Engineer: The target is a protein-disulfide reductase DsbD family protein, possibly a single domain of it.

Target sequence: MSESPHKSSHKTEAVEYLYPEQVTVPAGKPSSVALHFRIQQNLHINAHKPRADYLIPTVFSIPESSGVHLASASYPAGVDFTLPVDPNERLLVYSGEFTIDSKIVAAPGDHLVEAKLRYQACDQNACMPPKTITVPIDVVGK

Starting nanobody, numbered sequentially along the chain: QVQLVESGGGLVQPGRSLRLSCAASGYPAEYLSIAWYRQAPGKQRELVASILYTRKITYADSVKGRFTISRDNGKNTVYLQMNSLKPEDTAVYYCNVISSDYWGQGTQVTVSS

Backbone model:
């Protein structure tokens, strides 16, 4: 078999973006936009600030060319995950559903933003390769 | 698909050293939790050492201080350096992706005078 140790499927990503509402924000002012995600059962991703610098953090970004600027992103606190094979190995992770609260600044007009979420999903014994998924956001600046 | 190939086994006298290799292909070893197991004739397979994807290393009590597990990501290979070998270390040594069916074929280590 040529598949990874984790059964990889092109049908679903390890992290799914749960579509937000279309947002209307005051042009030129920071506005909060909540971004909701679900991680596949039995997988976790590293928190935005993992305990070791060689771990790949979860990072939300907006490309500079989009007409919408990411002023900041607020990530949830990571939750401790203890590997069953080693009770002293504690990771800071997200699992299940989580939300990133972004602050954005939009120019006037309609923007179809292709934001990005970079992560590495792992189970208790192996990681999938790092992945970046597209997070589309419909933003109207008025 | 992950494939694991062990090598480096042989016949050695007590007190000598061997270095076993577990060459992985088809997936980066750095993303895998890999363990060395051994099985002596008539005995159950036992954990010897492991290196988790988090880089945490664990040893069985019977080999602590004598064996060292390591990983070379450039060569996609996990090593078991076995020093101060004893007759009770005689076994077939296997590497395995923890909690999976991905096993190597095994490499024989025989320690005798």
């Amino acid at each position: 078999m040529s598949e990874s140790p984790h059964k990889s499927s092109h049908k679903t990503e390890a992290v799914e973006y749960l579509y937000p509402e279309q947002v209307t924000v005051p042009a030129g002012k920071p506005s909060s936009v909540a971004l909701h995600f679900r991680i596949q059962q039995n997988l976790h991703i590293n928190a935005h600030k993992p305990r070791a610098d060689y771990l790949i953090p979860t990072v939300f970004s907006i490309p500079e060319s989009s007409g919408v600027h990411l002023a900041s992103a607020s990530y949830p606190a990571g939750v401790d995950f203890t590997l069953p094979v080693d009770p002293n190995e504690r990771l800071l992770v997200y699992s299940g559903e989580f939300t990133i609260d972004s602050k954005i600044v939009a120019a006037p007009g309609d923007h179809l933003v292709e934001a990005k979420l970079r992560y590495q999903a792992c189970d208790q014994n192996a990681c999938m390769p790092p992945k970046t998924i597209t997070v589309p956001i419909d933003v109207v600046g008025k | 698909q992950v494939q694991l190939v062990e090598s480096g086994g042989g016949l050695v006298q007590p007190g000598r050293s061997l270095r076993l290799s577990c060459a992985a292909s088809g997936y980066p070893a750095e993303y895998l939790s890999i363990a060395w197991y051994r099985q002596a004739p008539g005995k159950q397979r036992e954990l010897v050492a492991s290196i988790l994807y988090t880089r945490k290393i664990t040893y069985a009590d019977s080999v602590k201080g004598r064996f060292t597990i390591s990983r070379d990501n450039g060569k996609n290979t996990v090593y078991l350096q076995m020093n101060s070998l004893k007759p009770e270390d005689t076994a077939v040594y296997y590497c395995n992706v923890i909690s999976s069916d991905y096993w190597g074929q095994g490499t024989q280590v025989t320690v005798s005078s």

Analyst: Every structure and every effect on binding here is computed rather than measured.

Engineer: The first trial makes T54->G and Y102->W in the binder. Which way does affinity shift?

Analyst: Downward; predicted affinity drops sharply. In CDR2, the binder's T54 hydrogen-bonds to the target's E89, lies against E89 and L91, and makes a backbone hydrogen bond to the target's Y54. In CDR3, Y102 rests on the target's P5. The variant has no reliable placement. Glycine removes the side chain and tryptophan adds bulk, so either could be responsible.

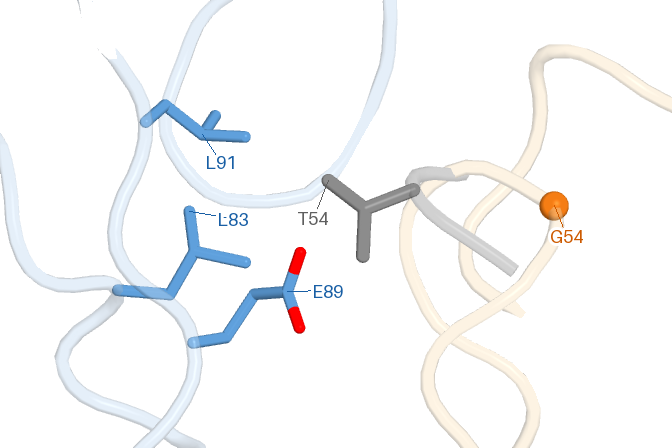
T54->G laid onto the parent's pose near target L83, E89 and L91, with the old side chain gray, the new one orange and target residues blue. Here and below, any dashes link polar atoms that lie close in one sampled model; the description keeps to bonds found in a majority of the models.

Engineer: If we swap in L32->M and I98->E, does the binder hold on any differently?

Analyst: Yes, it is predicted to lose hold. L32 in CDR1 touches the target's P5, and I98 in CDR3 touches its N125. Methionine is more flexible than leucine, while glutamate puts a charge where hydrocarbon sat. Either might loosen the fit, but the new contacts are too uncertain to tell. The parent stays.

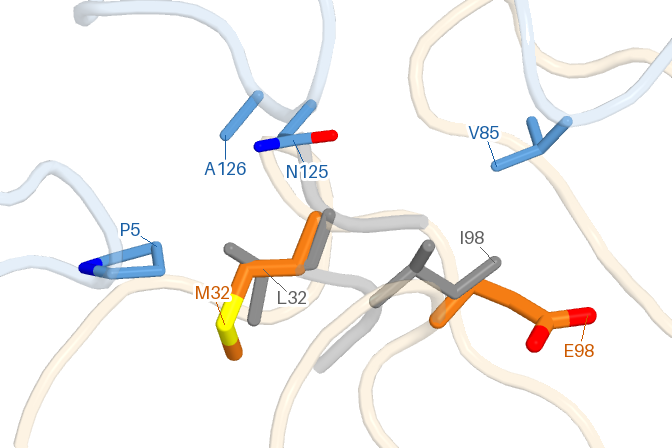
L32->M and I98->E with target P5, V85, N125 and A126.

Engineer: How do R55->D and K56->P alter the interaction?

Analyst: The predicted interaction is greatly diminished, with no dependable pose. In CDR2, R55 leans on the target's Y54, while K56 lies against the target's D86 and E89 and forms a salt bridge with D86. The mutations remove two positive charges and add a negative one near this acidic patch, which probably suits it poorly. Proline may also distort the loop.

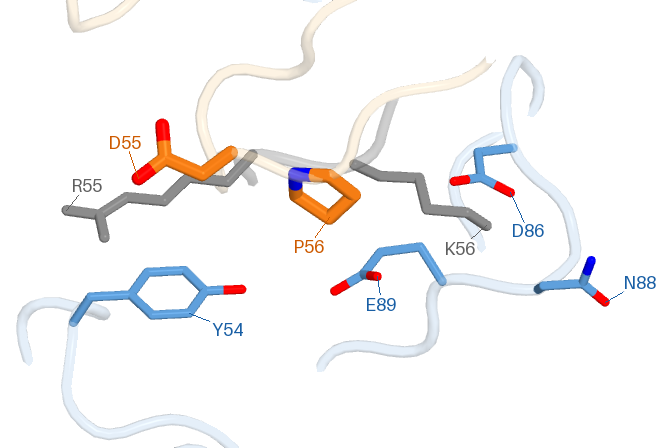
R55->D and K56->P with target Y54, D86, N88 and E89.

Engineer: With Y31->R and Y102->E, does the binder become less sticky toward the target?

Analyst: Yes, it is predicted to be less sticky. Y31 in CDR1 forms a backbone-to-backbone hydrogen bond with the target's C127 and sits against C127, P129 and P130. Y102 meets the target's P5. Aromatic rings stack well on prolines, and charged side chains may be poor substitutes, though the variant's placement is too unsure to confirm that.

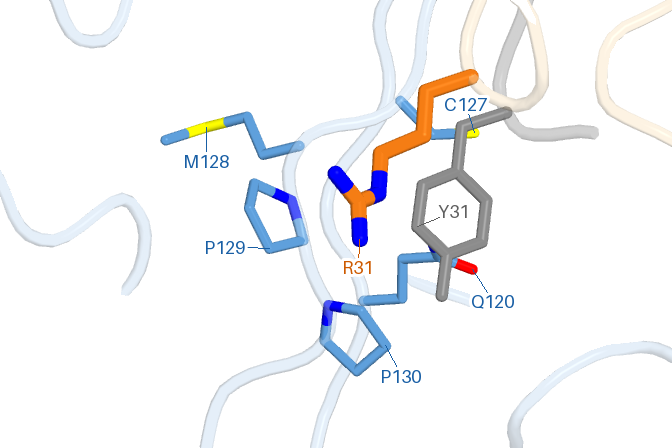
Y31->R with target C127, M128, P129 and P130.

Engineer: Would swapping the parent for the L32->I, S99->N variant improve our hit?

Analyst: Yes, it is a predicted improvement, and it becomes the parent. I32 keeps leucine's contact with the target's P5. In CDR3, N99 hydrogen-bonds to the target's N125 as serine did, and its larger amide side chain also nestles against it. Elsewhere, the binder's Y27 gains contact with target S2 and E3, and its Y53 with Q124. Hydrogen bonds from binder S33 to the N125 backbone and from Y53 to target H44 are lost. A closer fit at N125 may help, but neither mutation can be credited alone.

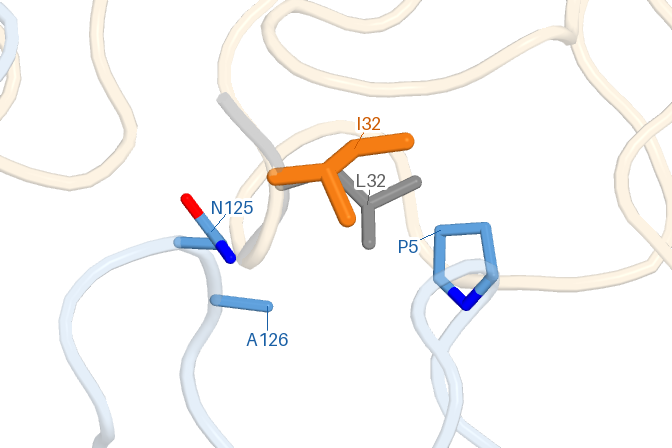
L32->I with target P5, N125 and A126.

Engineer: Do R55->K and K56->Q improve or worsen binding?

Analyst: They greatly worsen predicted binding, and no convincing arrangement emerges. Lysine keeps the charge at 55 but lacks arginine's flat end group, which may suit the target's Y54 ring. Neutral glutamine cannot replace the salt bridge from K56 to the target's D86. Even these mild changes seem to give up something important.

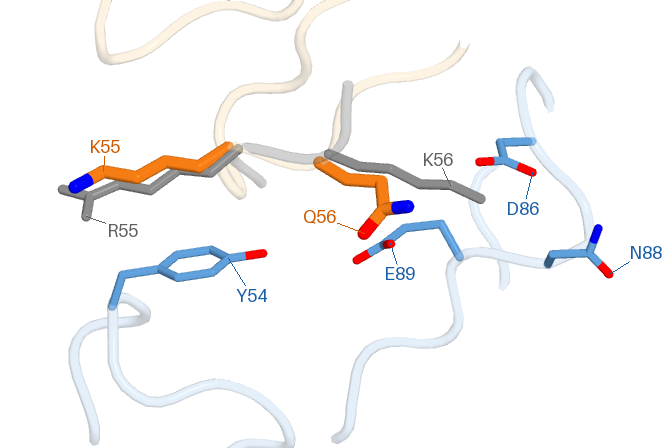
R55->K and K56->Q with target Y54, D86, N88 and E89.

Engineer: In which direction do Y27->W and Y31->K shift affinity?

Analyst: Downward; affinity likely falls a long way. In CDR1, Y27 lies along target residues S2 to P5 and hydrogen-bonds to the target's C127 backbone. Tryptophan is bulkier and lacks its hydroxyl, while lysine removes the Y31 ring from the target's P129 and P130. The variant cannot be placed with confidence, perhaps because both contacts around C127 change together.

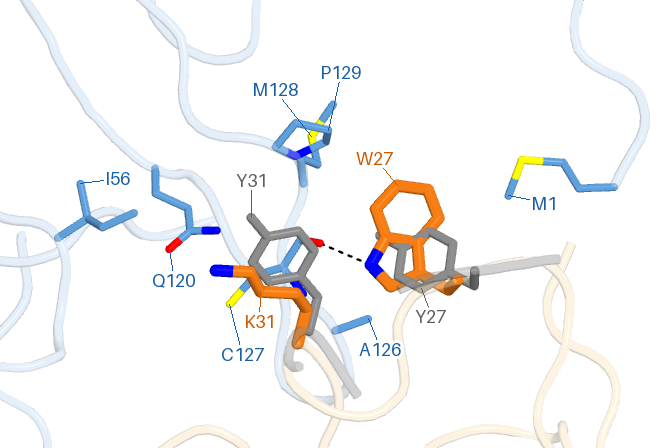
Y27->W and Y31->K with target A126, C127, M128 and P129.

Engineer: If we swap in G26->A and Y31->W, does the hold change?

Analyst: Yes, the modelled hold is much weaker, and the pose is uncertain. The backbone of G26 in CDR1 hydrogen-bonds to the target's S2, and alanine may restrict the shape it can adopt. Tryptophan keeps position 31 aromatic but may not fit against the target's prolines as tyrosine does. Either could explain the loss.

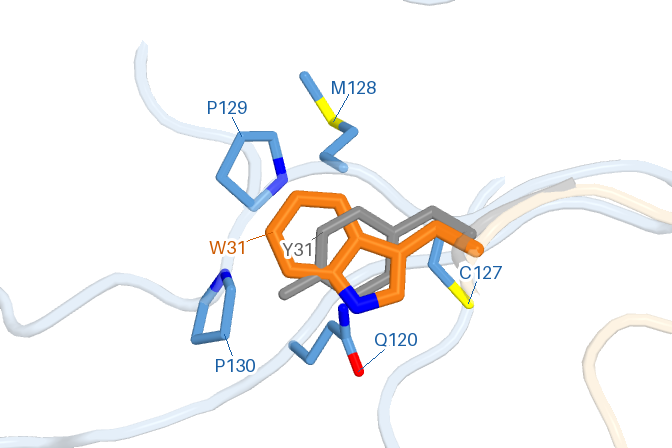
Y31->W with target C127, M128, P129 and P130.

Engineer: What do K56->G and Y102->F do to the interaction?

Analyst: The predicted interaction is diminished. G56 only grazes the target's D86 and E89, so the salt bridge is gone, and F102 makes no lasting contact where tyrosine met the target's P5. The binder's L52 gains D86, its I32 gains A126, and S33 regains its backbone bond to N125. However, binder V2, Y27 and Y53 lose target P5, S2 and Q124 respectively. The gains apparently fail to cover the lost charge pairing and packing.

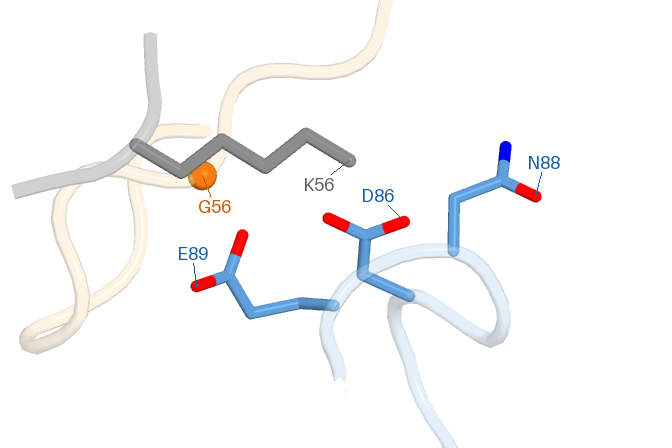
K56->G with target D86, N88 and E89.

Engineer: Do Y27->Q and T54->K make the binder less sticky?

Analyst: Yes, far less sticky by prediction, with no trustworthy pose. Glutamine removes the Y27 ring from the target's N-terminal stretch. Lysine might seem a good partner for the target's E89, but T54 already hydrogen-bonds there while fitting against L91, and a long side chain may not reproduce that geometry. The two effects cannot be separated.

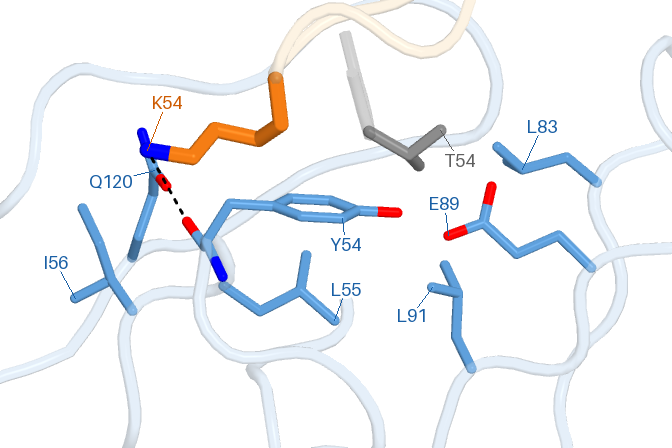
T54->K with target Y54, L83, E89 and L91.

Engineer: Would the I32->L, K56->P variant improve on the parent?

Analyst: No, it is a large predicted setback. Position 32 returns to the starting leucine, which also touched the target's P5. Proline removes the salt bridge to the target's D86 and constrains the CDR2 backbone. The variant finds no settled position, like the earlier one with P56. That makes proline the likelier cause, though the reversion may contribute.

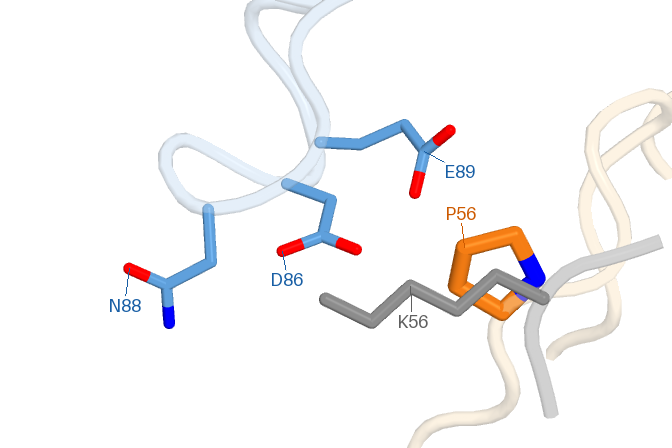
K56->P with target D86, N88 and E89.

Engineer: Is binding improved or worsened by Y27->H and S100->T?

Analyst: It is predicted to worsen. H27 keeps the hydrogen bond to the target's C127 backbone, but the smaller ring loses contact with S2 through P5. In CDR3, S100 only brushed the target's H6, and T100 has no persistent partner. The binder's V2 and I32 also lose target P5, while its Y53 trades Q124 for L91. Preserving the hydrogen bond is apparently not enough here.

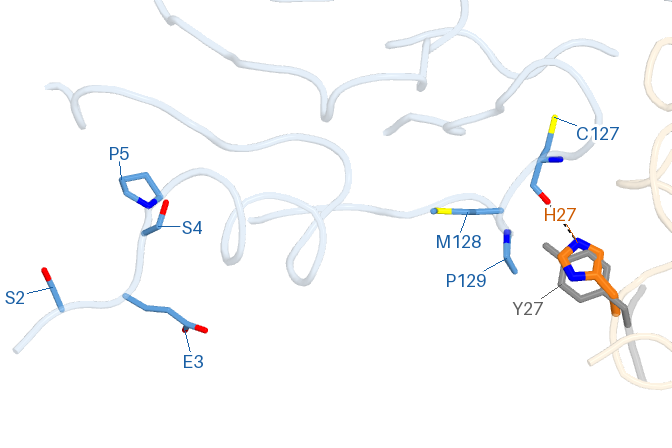
Y27->H with target S2, E3, S4, P5 and C127.

Engineer: Which way do G26->R and Y53->D move affinity?

Analyst: Downward; expected affinity drops steeply, and the binder's position becomes unclear. Y53 in CDR2 contacts the target's L83, C122 and Q124 through C127, and hydrogen-bonds to the D123 backbone. Short, charged aspartate is unlikely to fill that space. Arginine at 26 may separately disturb the backbone bond to the target's S2.

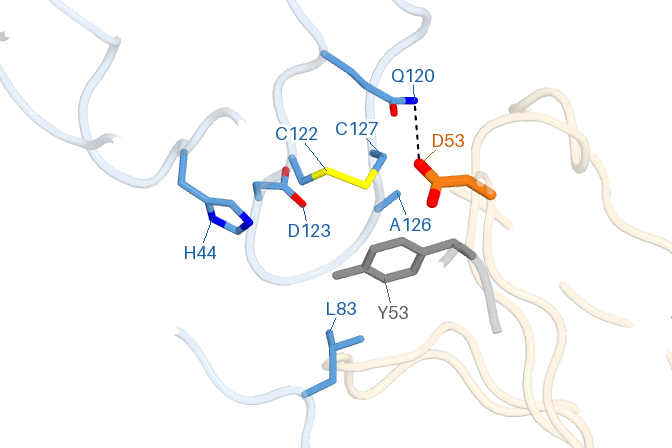
Y53->D with target L83, C122, D123, A126 and C127.

Engineer: With S33->Q and S100->T swapped in, does the binder hold on differently?

Analyst: Yes, it is predicted to hold on better, and this becomes the parent. S33 in CDR1 hardly reached the target's N125, whereas the longer Q33 hydrogen-bonds to the target's Q124 backbone. T100 again has no regular partner. The binder's I98 gains target V85 and loses a backbone bond to H6, while its Y27 loses S2 and its Y53 loses Q124. Glutamine's reach is a plausible explanation, but neither mutation appears alone.

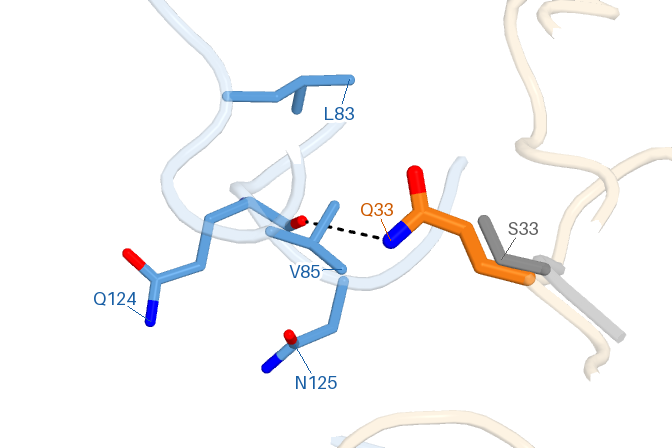
S33->Q with target L83, V85, Q124 and N125.

Engineer: How do Y27->S and Y53->N alter the interaction?

Analyst: The predicted interaction is greatly diminished, leaving no credible pose. In this parent, Y27 bonds to the target's C127 backbone, and Y53 bonds to its D123 backbone while contacting L83, C122 and N125 through C127. Serine and asparagine can form hydrogen bonds, but probably lack the reach and surface to replace these rings.

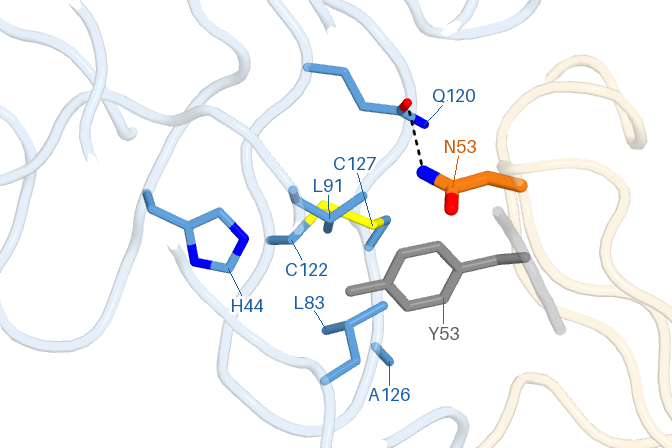
Y53->N with target L83, C122, A126 and C127.

Engineer: Which design comes out best overall?

Analyst: The one carrying L32->I, S33->Q, S99->N and S100->T. It is predicted to bind far better than the start, with moderate confidence in its interface.

Final sequence: QVQLVESGGGLVQPGRSLRLSCAASGYPAEYIQIAWYRQAPGKQRELVASILYTRKITYADSVKGRFTISRDNGKNTVYLQMNSLKPEDTAVYYCNVINTDYWGQGTQVTVSS

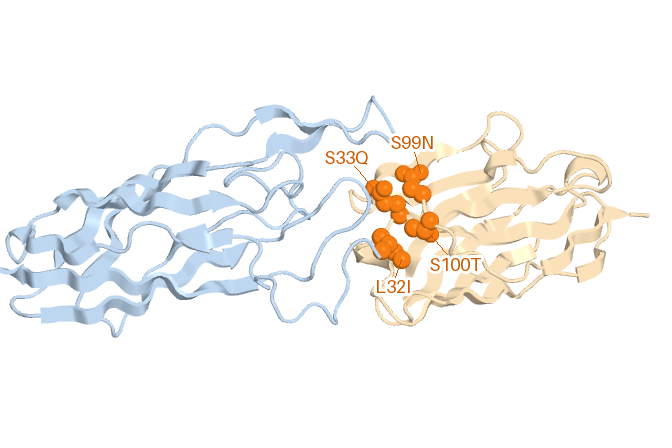
The whole final complex, with the target pale blue, the binder pale orange and side chains that differ from the start as orange spheres.

Engineer: What does this target want from a binder?

Analyst: The predictions favor a grip on two mainly loop regions. Along the target's C122 to P130, they favor tyrosines at binder positions 27, 31 and 53: Y27 bonds to the C127 backbone, Y31 covers the prolines, and Y53 fills the space by L83 and C122. Amide side chains at 33 and 99 reach the target's Q124 backbone and N125.

Around the target's V85 to L91, they favor hydrophobic L52 and I98 against V85, a compact hydroxyl side chain at 54 for E89, and a positive lysine at 56 for D86, with R55 against the target's Y54 nearby.

They disfavor replacing those tyrosines or G26, putting glycine or lysine at 54, and removing the charge at 56, especially with proline. Because every mutation comes paired with another, these preferences for single positions remain inferences.